# Substitutions in a minibinder against a Pseudoalteromonas antitoxin

The starting design is a 69-residue minibinder that lays its first and third helices against a helical surface of its target, an MbcA/ParS/Xre antitoxin family protein from an unclassified Pseudoalteromonas. All structures and binding outcomes here come from computation, and none has been measured.

Target sequence: MKTSQDKNTEKAEKAEIKKATTAGLKASLNILDKWGASTDQAINILQLGRATYFNVKKDPTRANLNNDQIERLSYLLNMHQALRLVFDNPENVYGFMGFENNNEFFNGKKPLDVIATGSFGSLYETFKRIDAMRGAQW

Starting binder sequence: MSRREIRIIILIAFRVLLRLEENDGDFIEEAREEARRLRRRIENTGNRFLRRLVDMFEDMIENFEEFIQ

The predicted pose of the binder on its target:
Amino acid sequence: MKTSQDKNTEKAEKAEIKKATTAGLKASLNILDKWGASTDQAINILQLGRATYFNVKKDPTRANLNNDQIERLSYLLNMHQALRLVFDNPENVYGFMGFENNNEFFNGKKPLDVIATGSFGSLYETFKRIDAMRGAQW
Amino acid sequence: MSRREIRIIILIAFRVLLRLEENDGDFIEEAREEARRLRRRIENTGNRFLRRLVDMFEDMIENFEEFIQ
């Protein structure tokens, strides 16, 4: 049974989670724009509704993200971080996701098009391939 | 480590990013200390994804303007 104290604690936790996800969402939207993601691609990557996407793009504090969506934000940020470590110029750091890629996994597609299918698996597997480029020199 | 623990680490990183943005970077040394605590917490797990999360967190701290508008 939940007490009055427990309800106040849950409200504070939700508010804190919302503040945190606002920051992650702002960063992720900026990265997607720099990668050249279309509106449809961003919607699929983040698993947002179209109306929600436009609302949060104008005002990220309006976002109410579930756990799956929060994890998607972290993968986007991790991919960006990995690209910054792999490449030493902005054209490649921001352009890689838009280059057709002949790697077996990407199969001639742009990595951006692969993650834009919206499946979590595609996002995760793309992250793994990008991260592996850092470790290729071992 | 559970998916819940992974999510907690993600949310800590996002909260620090928010504080850096709100304070125009004045929180940077406290953010660095938080990153050191997280690295110590996960270092003996051998979990490559958790290491990547802390690496990302450190990068966000040092380059936060590239992650905010």

At the center of the interface, binder F14 rests against target A20, G24, L73 and L77, and binder M56, M60 and F67 also meet L77. Salt bridges surround this nonpolar patch, including those from binder E21 to target K26, binder R52 to target D131, and binder D59 and E66 to target R84. Each round alters the template, meaning the best design so far, and is judged against it.

## Round 1: R to K at position 15

Substituting R to K at position 15, in helix 1, is computed to be roughly neutral. The arginine only grazes target E16 and A20, whereas the lysine lies against E16. The positive charge is preserved, which may explain the similar result. The starting design remains the template.

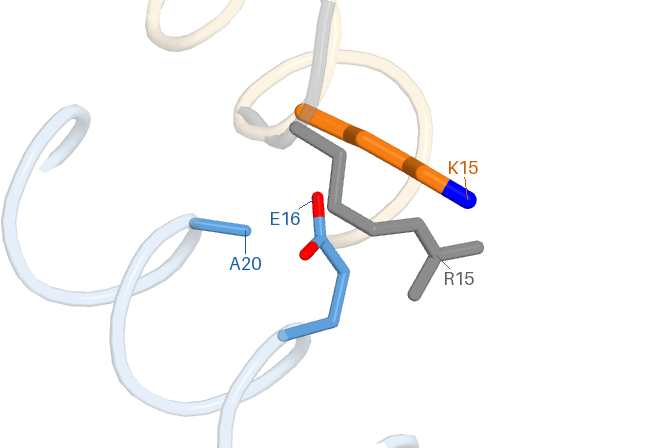
R to K at position 15 near target E16 and A20, with the old side chain gray, the new one orange and target residues blue. Here and below, any dashes link polar atoms that lie close in one sampled model; some don't hold up in repeat predictions, and the text doesn't count them.

## Round 2: S to V at position 2 and L to M at position 18

Together, S to V at position 2 and L to M at position 18, both in helix 1, are computed to be favorable. Position 2 has no lasting target contact in either form. Binder L18 touches target K19 and A23, while M18 keeps only K19. Farther away, binder E66 gains hydrogen bonds to target H80 and Y94. The local contacts do not explain the gain, and neither substitution can be credited alone. Both enter the template.

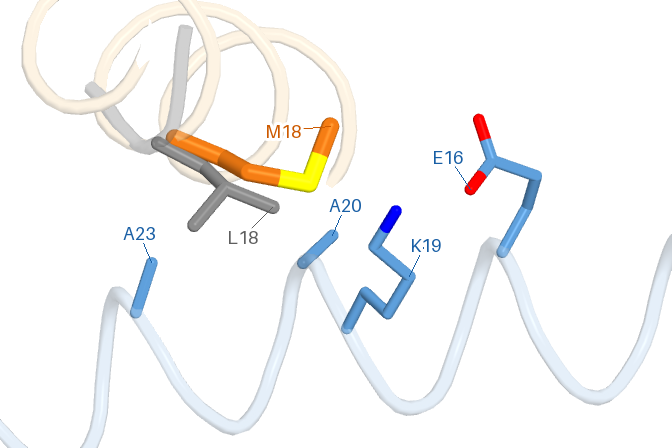
L to M at position 18, with target E16, K19, A20 and A23.

## Round 3: E to V at position 21

E to V at position 21, in helix 1, is computed to be strongly unfavorable. The glutamate forms a salt bridge with target K26, but the short, uncharged valine finds no stable partner. Losing that charge pair is the likely cost, and the template keeps E21.

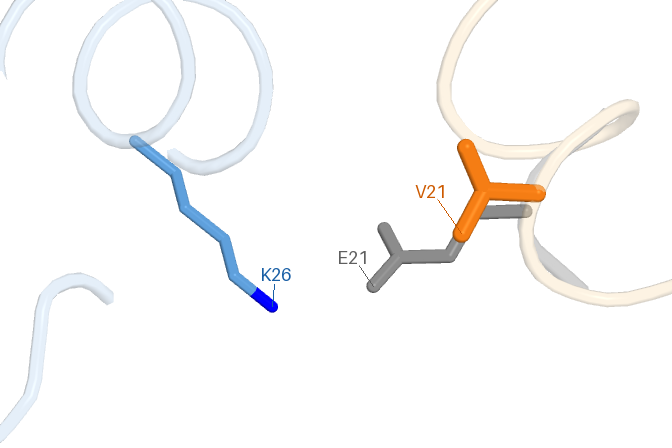
E to V at position 21, beside target K26.

## Round 4: D to P at position 59

In helix 3, D to P at position 59 is computed to be highly unfavorable. The aspartate sits against target Q81 and pairs with target R84. The variant cannot be placed reliably, so its contacts are unknown. Proline removes the charge and lacks the backbone hydrogen that a helix needs, and either could be responsible. It is dropped.

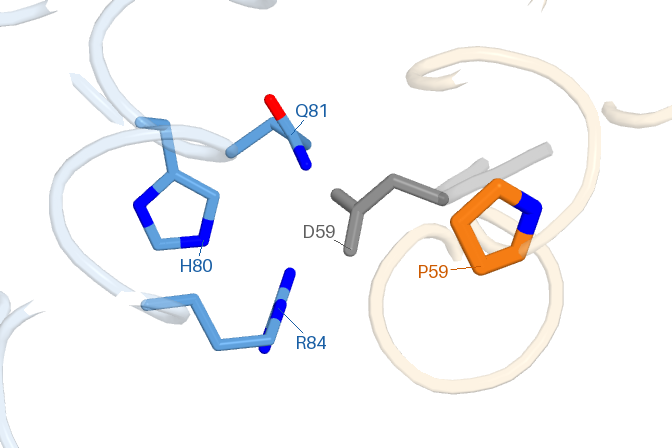
D to P at position 59, overlaid on the template's pose, with target H80, Q81 and R84.

## Round 5: D to E at position 59 and F to L at position 67

Combining D to E at position 59 with F to L at position 67 is computed to be strongly unfavorable. In the template's third helix, D59 bridges to target R84, and F67 covers target A27, I31, L77 and H80. The variant's placement is too uncertain to assign contacts. A longer acid or a smaller hydrophobic group might fit poorly, but the effects cannot be separated. Neither is kept.

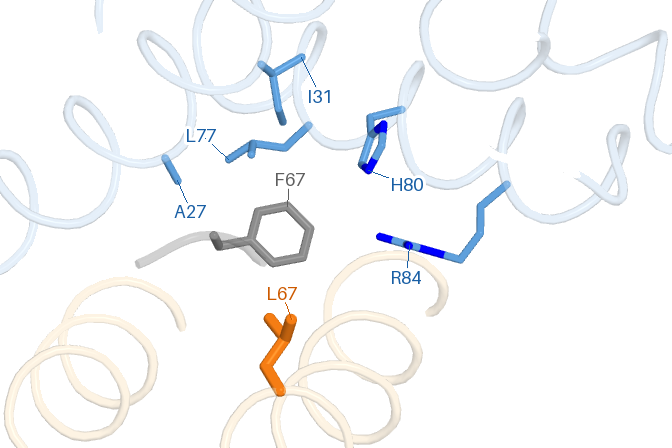
F to L at position 67, overlaid on the template's pose, with target A27, I31, L77, H80 and R84.

## Round 6: R to M at position 7

R to M at position 7, in helix 1, is computed to be favorable. The arginine touches target N67 and hydrogen-bonds to it. Methionine gives up the bond but keeps the contact and adds target I70, suggesting that a flexible nonpolar chain better suits a site beside isoleucine. M7 is carried forward.

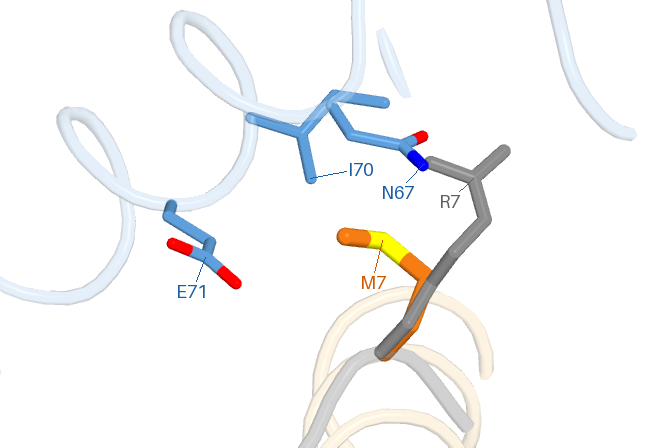
R to M at position 7, with target N67, I70 and E71.

## Round 7: E to D at position 21

Shortening a helix 1 acid, E to D at position 21, is computed to be unfavorable. Both residues form the salt bridge with target K26, so charge alone seems insufficient. The shorter reach may shift the binder, as its D55 loses a salt bridge to target R134. The template is unchanged.

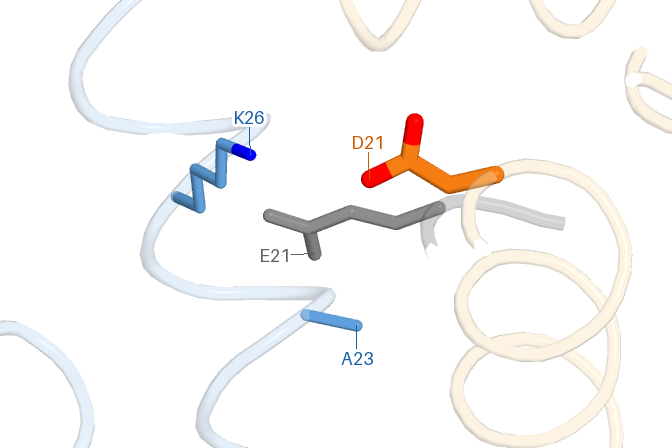
E to D at position 21, with target A23 and K26.

## Round 8: D to E at position 55

Lengthening a helix 3 acid, D to E at position 55, is computed to be strongly unfavorable. The salt bridge to target R134 survives, but binder M56 loses target S74 and binder F67 loses target A27. Accommodating the extra methylene may disturb how the helix sits. The template retains D55.

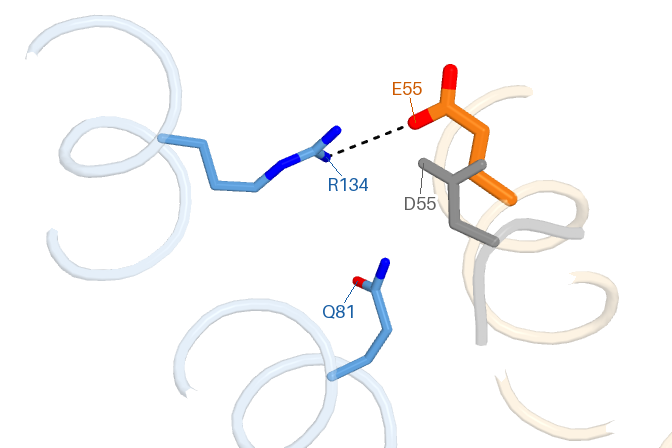
D to E at position 55, with target Q81 and R134.

## Round 9: F to Y at position 67

Near the end of helix 3, F to Y at position 67 is computed to be favorable. Both rings lie against target A27, I31, L77 and H80, and the backbone hydrogen bond to target N30 persists. Binder M7 additionally reaches target E71. Tyrosine preserves the aromatic fit, but no contact of its hydroxyl accounts for the gain. Y67 joins the template.

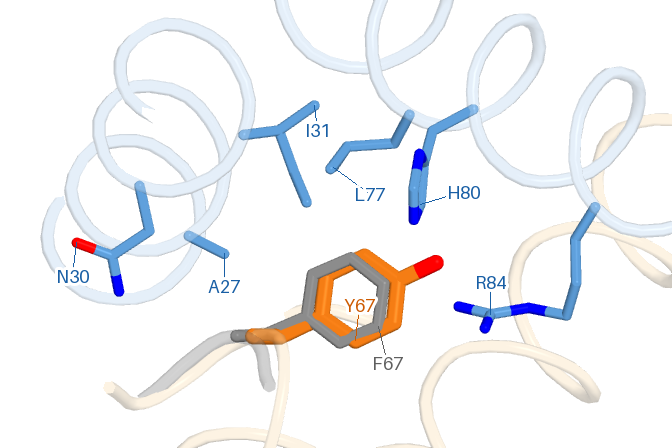
F to Y at position 67, with target A27, N30, I31, L77, H80 and R84.

## Round 10: N to Q at position 23 and F to I at position 49

The pairing of N to Q at position 23 with F to I at position 49 is computed to be unfavorable. Position 23, in helix 1, holds no steady contact either way. In helix 3, F49 nestles against target Y75 and F127, whereas isoleucine only brushes target Y75 and Y124. Lost aromatic packing is a plausible cause, though it is not isolated. Both are discarded.

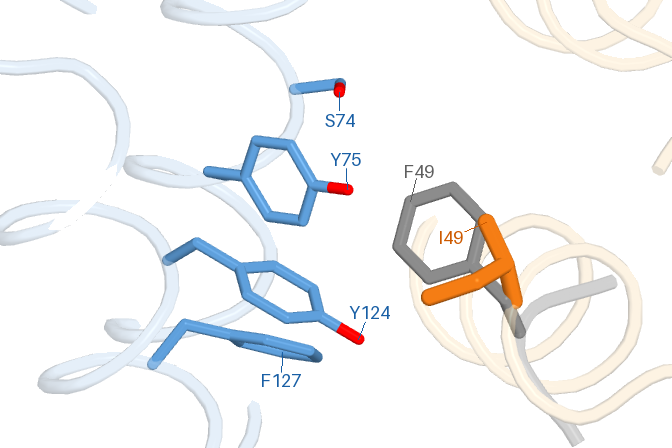
F to I at position 49, with target S74, Y75, Y124 and F127.

## Round 11: M to P at position 56

M to P at position 56, midway along helix 3, is computed to be highly unfavorable. Methionine spans target S74, L77 and N78, while proline meets target N78 and Q81. Binder M60 also parts from target L77. Reduced coverage of this leucine, perhaps compounded by helix distortion, is the likely cause. The template stands.

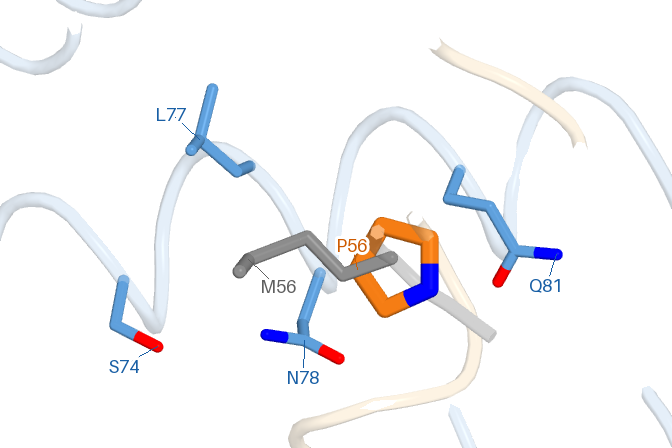
M to P at position 56, with target S74, L77, N78 and Q81.

## Round 12: D to E at position 55

On the template that now carries Y67, D to E at position 55 is again computed to be strongly unfavorable. As before, either acid pairs with target R134, yet with glutamate binder M56 loses target S74. The repetition supports the inference that length matters here, and D55 stays.

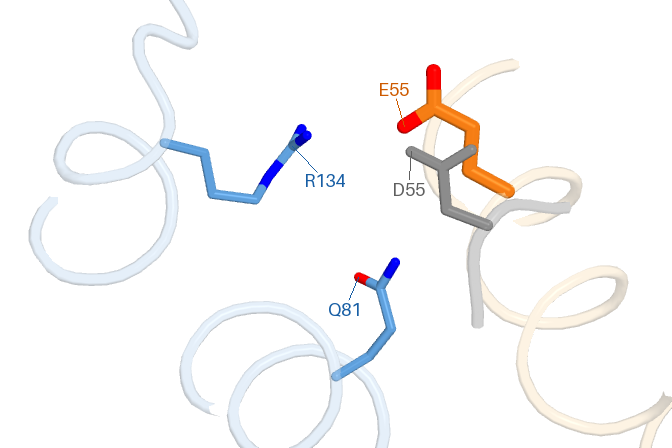
D to E at position 55, beside target Q81 and R134.

## Round 13: F to Y at position 14 and M to F at position 18

Two helix 1 substitutions, F to Y at position 14 and M to F at position 18, are computed to be strongly unfavorable together. Tyrosine keeps the ring's contacts with target A20, G24, L73 and L77 and adds hydrogen bonds to the target backbone at I70 and S74. Binder F18, like M18, touches target K19. Burying a hydroxyl in a snug nonpolar site may cost more than those bonds return, although the bulkier F18 could also contribute. Neither is adopted.

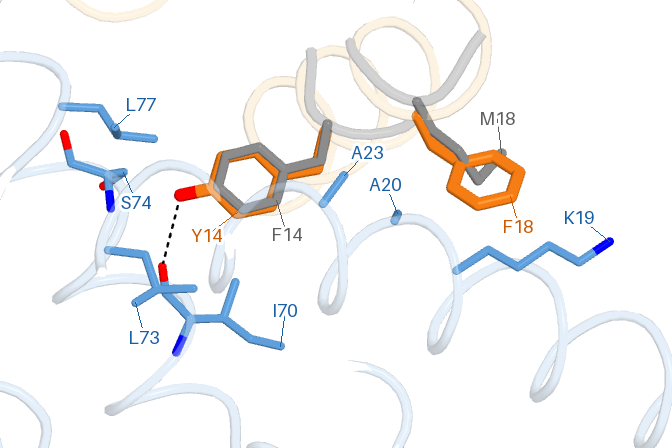
F to Y at position 14 and M to F at position 18, with target K19, A20, A23, I70, L73, S74 and L77.

## Round 14: F to L at position 14 and F to N at position 49

F to L at position 14, made alongside F to N at position 49, is computed to be highly unfavorable. Leucine touches target A20, T21 and G24 but no longer reaches L73 or L77. Asparagine gives up target Y75 and F127 and merely skims Y124. Each contacting helix loses an aromatic anchor, and either loss may matter. The template keeps both rings.

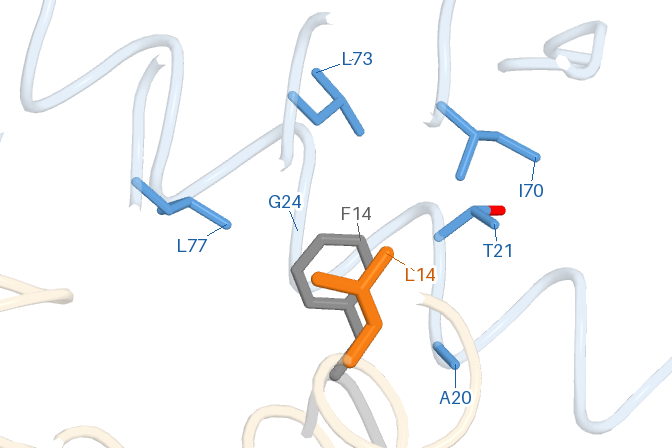
F to L at position 14, with target A20, T21, G24, I70, L73 and L77.

## Round 15: E to S at position 21 and L to R at position 53

The combination of E to S at position 21 and L to R at position 53 is computed to be unfavorable. Serine forfeits the salt bridge to target K26. In helix 3, L53 scarcely reaches target S74 and N78, whereas arginine hydrogen-bonds to target S74 and Y75 and lies against Y75, which binder F49 stops touching. The new bonds apparently do not offset the losses, and the pair is set aside.

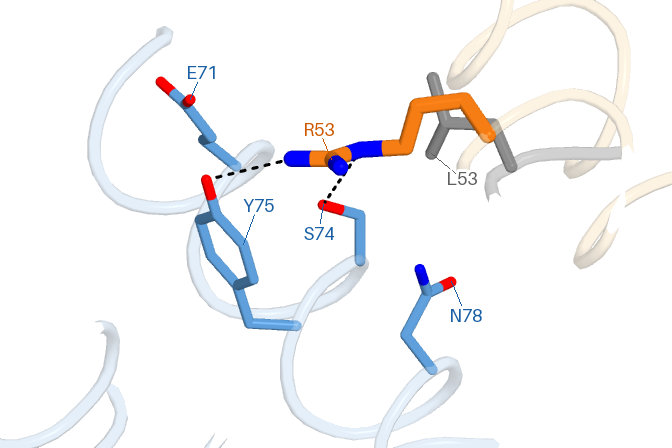
L to R at position 53, with target E71, S74, Y75 and N78.

## Round 16: M to D at position 18

M to D at position 18, in helix 1, is computed to make little difference. Methionine touches target K19, while aspartate touches target A23 and forms no salt bridge with the lysine. The site appears to tolerate quite different chemistry. M18 remains in the template.

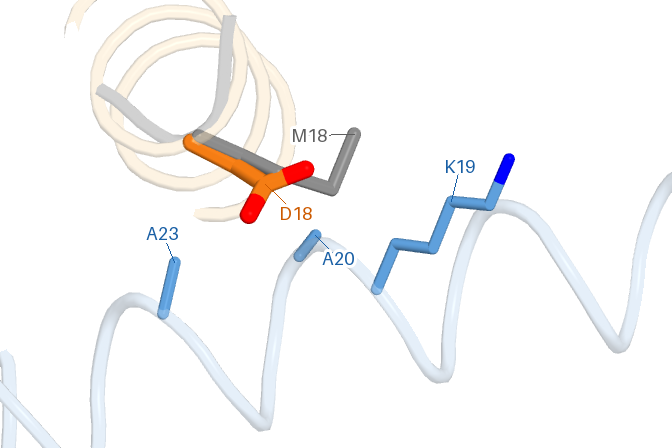
M to D at position 18, with target K19, A20 and A23.

## Round 17: M to A at position 56

In helix 3, M to A at position 56 is computed to be strongly unfavorable. Of target S74, L77 and N78, alanine retains only N78. Because alanine suits helices well, this points to lost packing, which could also explain much of the earlier proline result at this position. The template keeps M56.

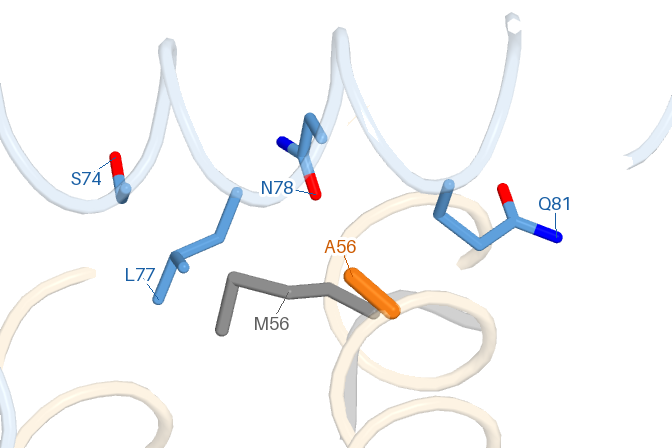
M to A at position 56, with target S74, L77, N78 and Q81.

## Round 18: R to K at position 19

R to K at position 19, in helix 1, is computed to be essentially neutral. Neither side chain engages the target consistently and the charge is conserved, which fits the result, although binder M60 loses contact with target L77. The substitution is not carried forward.

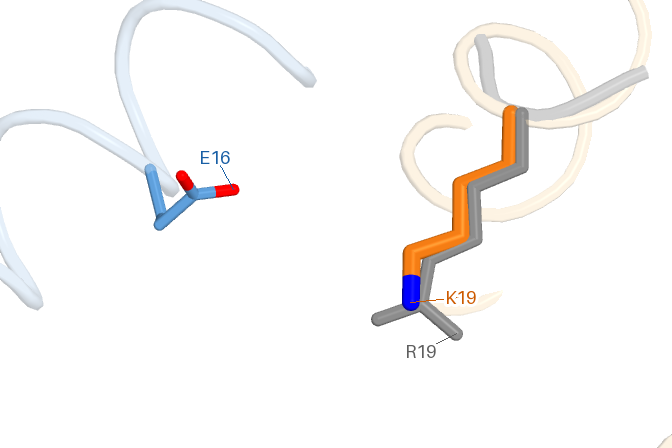
R to K at position 19, with target E16.

## The final design and what the target wants

The best design is the template from round 9, carrying S to V at position 2, R to M at position 7, L to M at position 18 and F to Y at position 67. It is computed to be far more favorable than the start, and its interface is predicted with confidence.

Final binder sequence: MVRREIMIIILIAFRVLMRLEENDGDFIEEAREEARRLRRRIENTGNRFLRRLVDMFEDMIENFEEYIQ

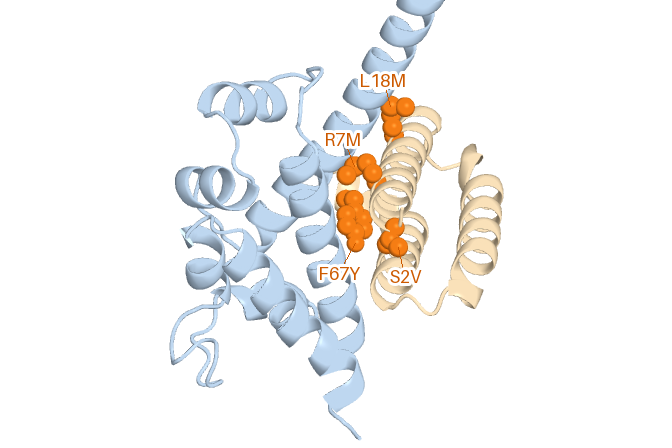
The final complex, with the target pale blue, the binder pale orange and side chains that differ from the start as orange spheres.

The predictions favor large hydrophobic side chains around target L77: phenylalanine at binder position 14, methionine at 56 and an aromatic ring at 67, where tyrosine does better than phenylalanine. Binder M7 extends this packing to target I70, and binder F49 to target Y75 and F127. Single substitutions support the choices at positions 7, 56 and 67, whereas the evidence for 14 and 49 comes only from pairs.

Around that core, the predictions favor acids matched to the target's basic residues: binder E21 for target K26, binder D55 for target R134 and, with less direct evidence, binder D59 for target R84. Length appears to count as well as charge, since swapping the acid at 21 or 55 is unfavorable even with the salt bridge intact.

Binder positions 15 and 19 accept lysine, and 18 accepts aspartate, with little predicted effect. The predictions argue against proline within helix 3, smaller side chains at the hydrophobic anchors, and assuming that added hydrogen bonds will by themselves improve a design.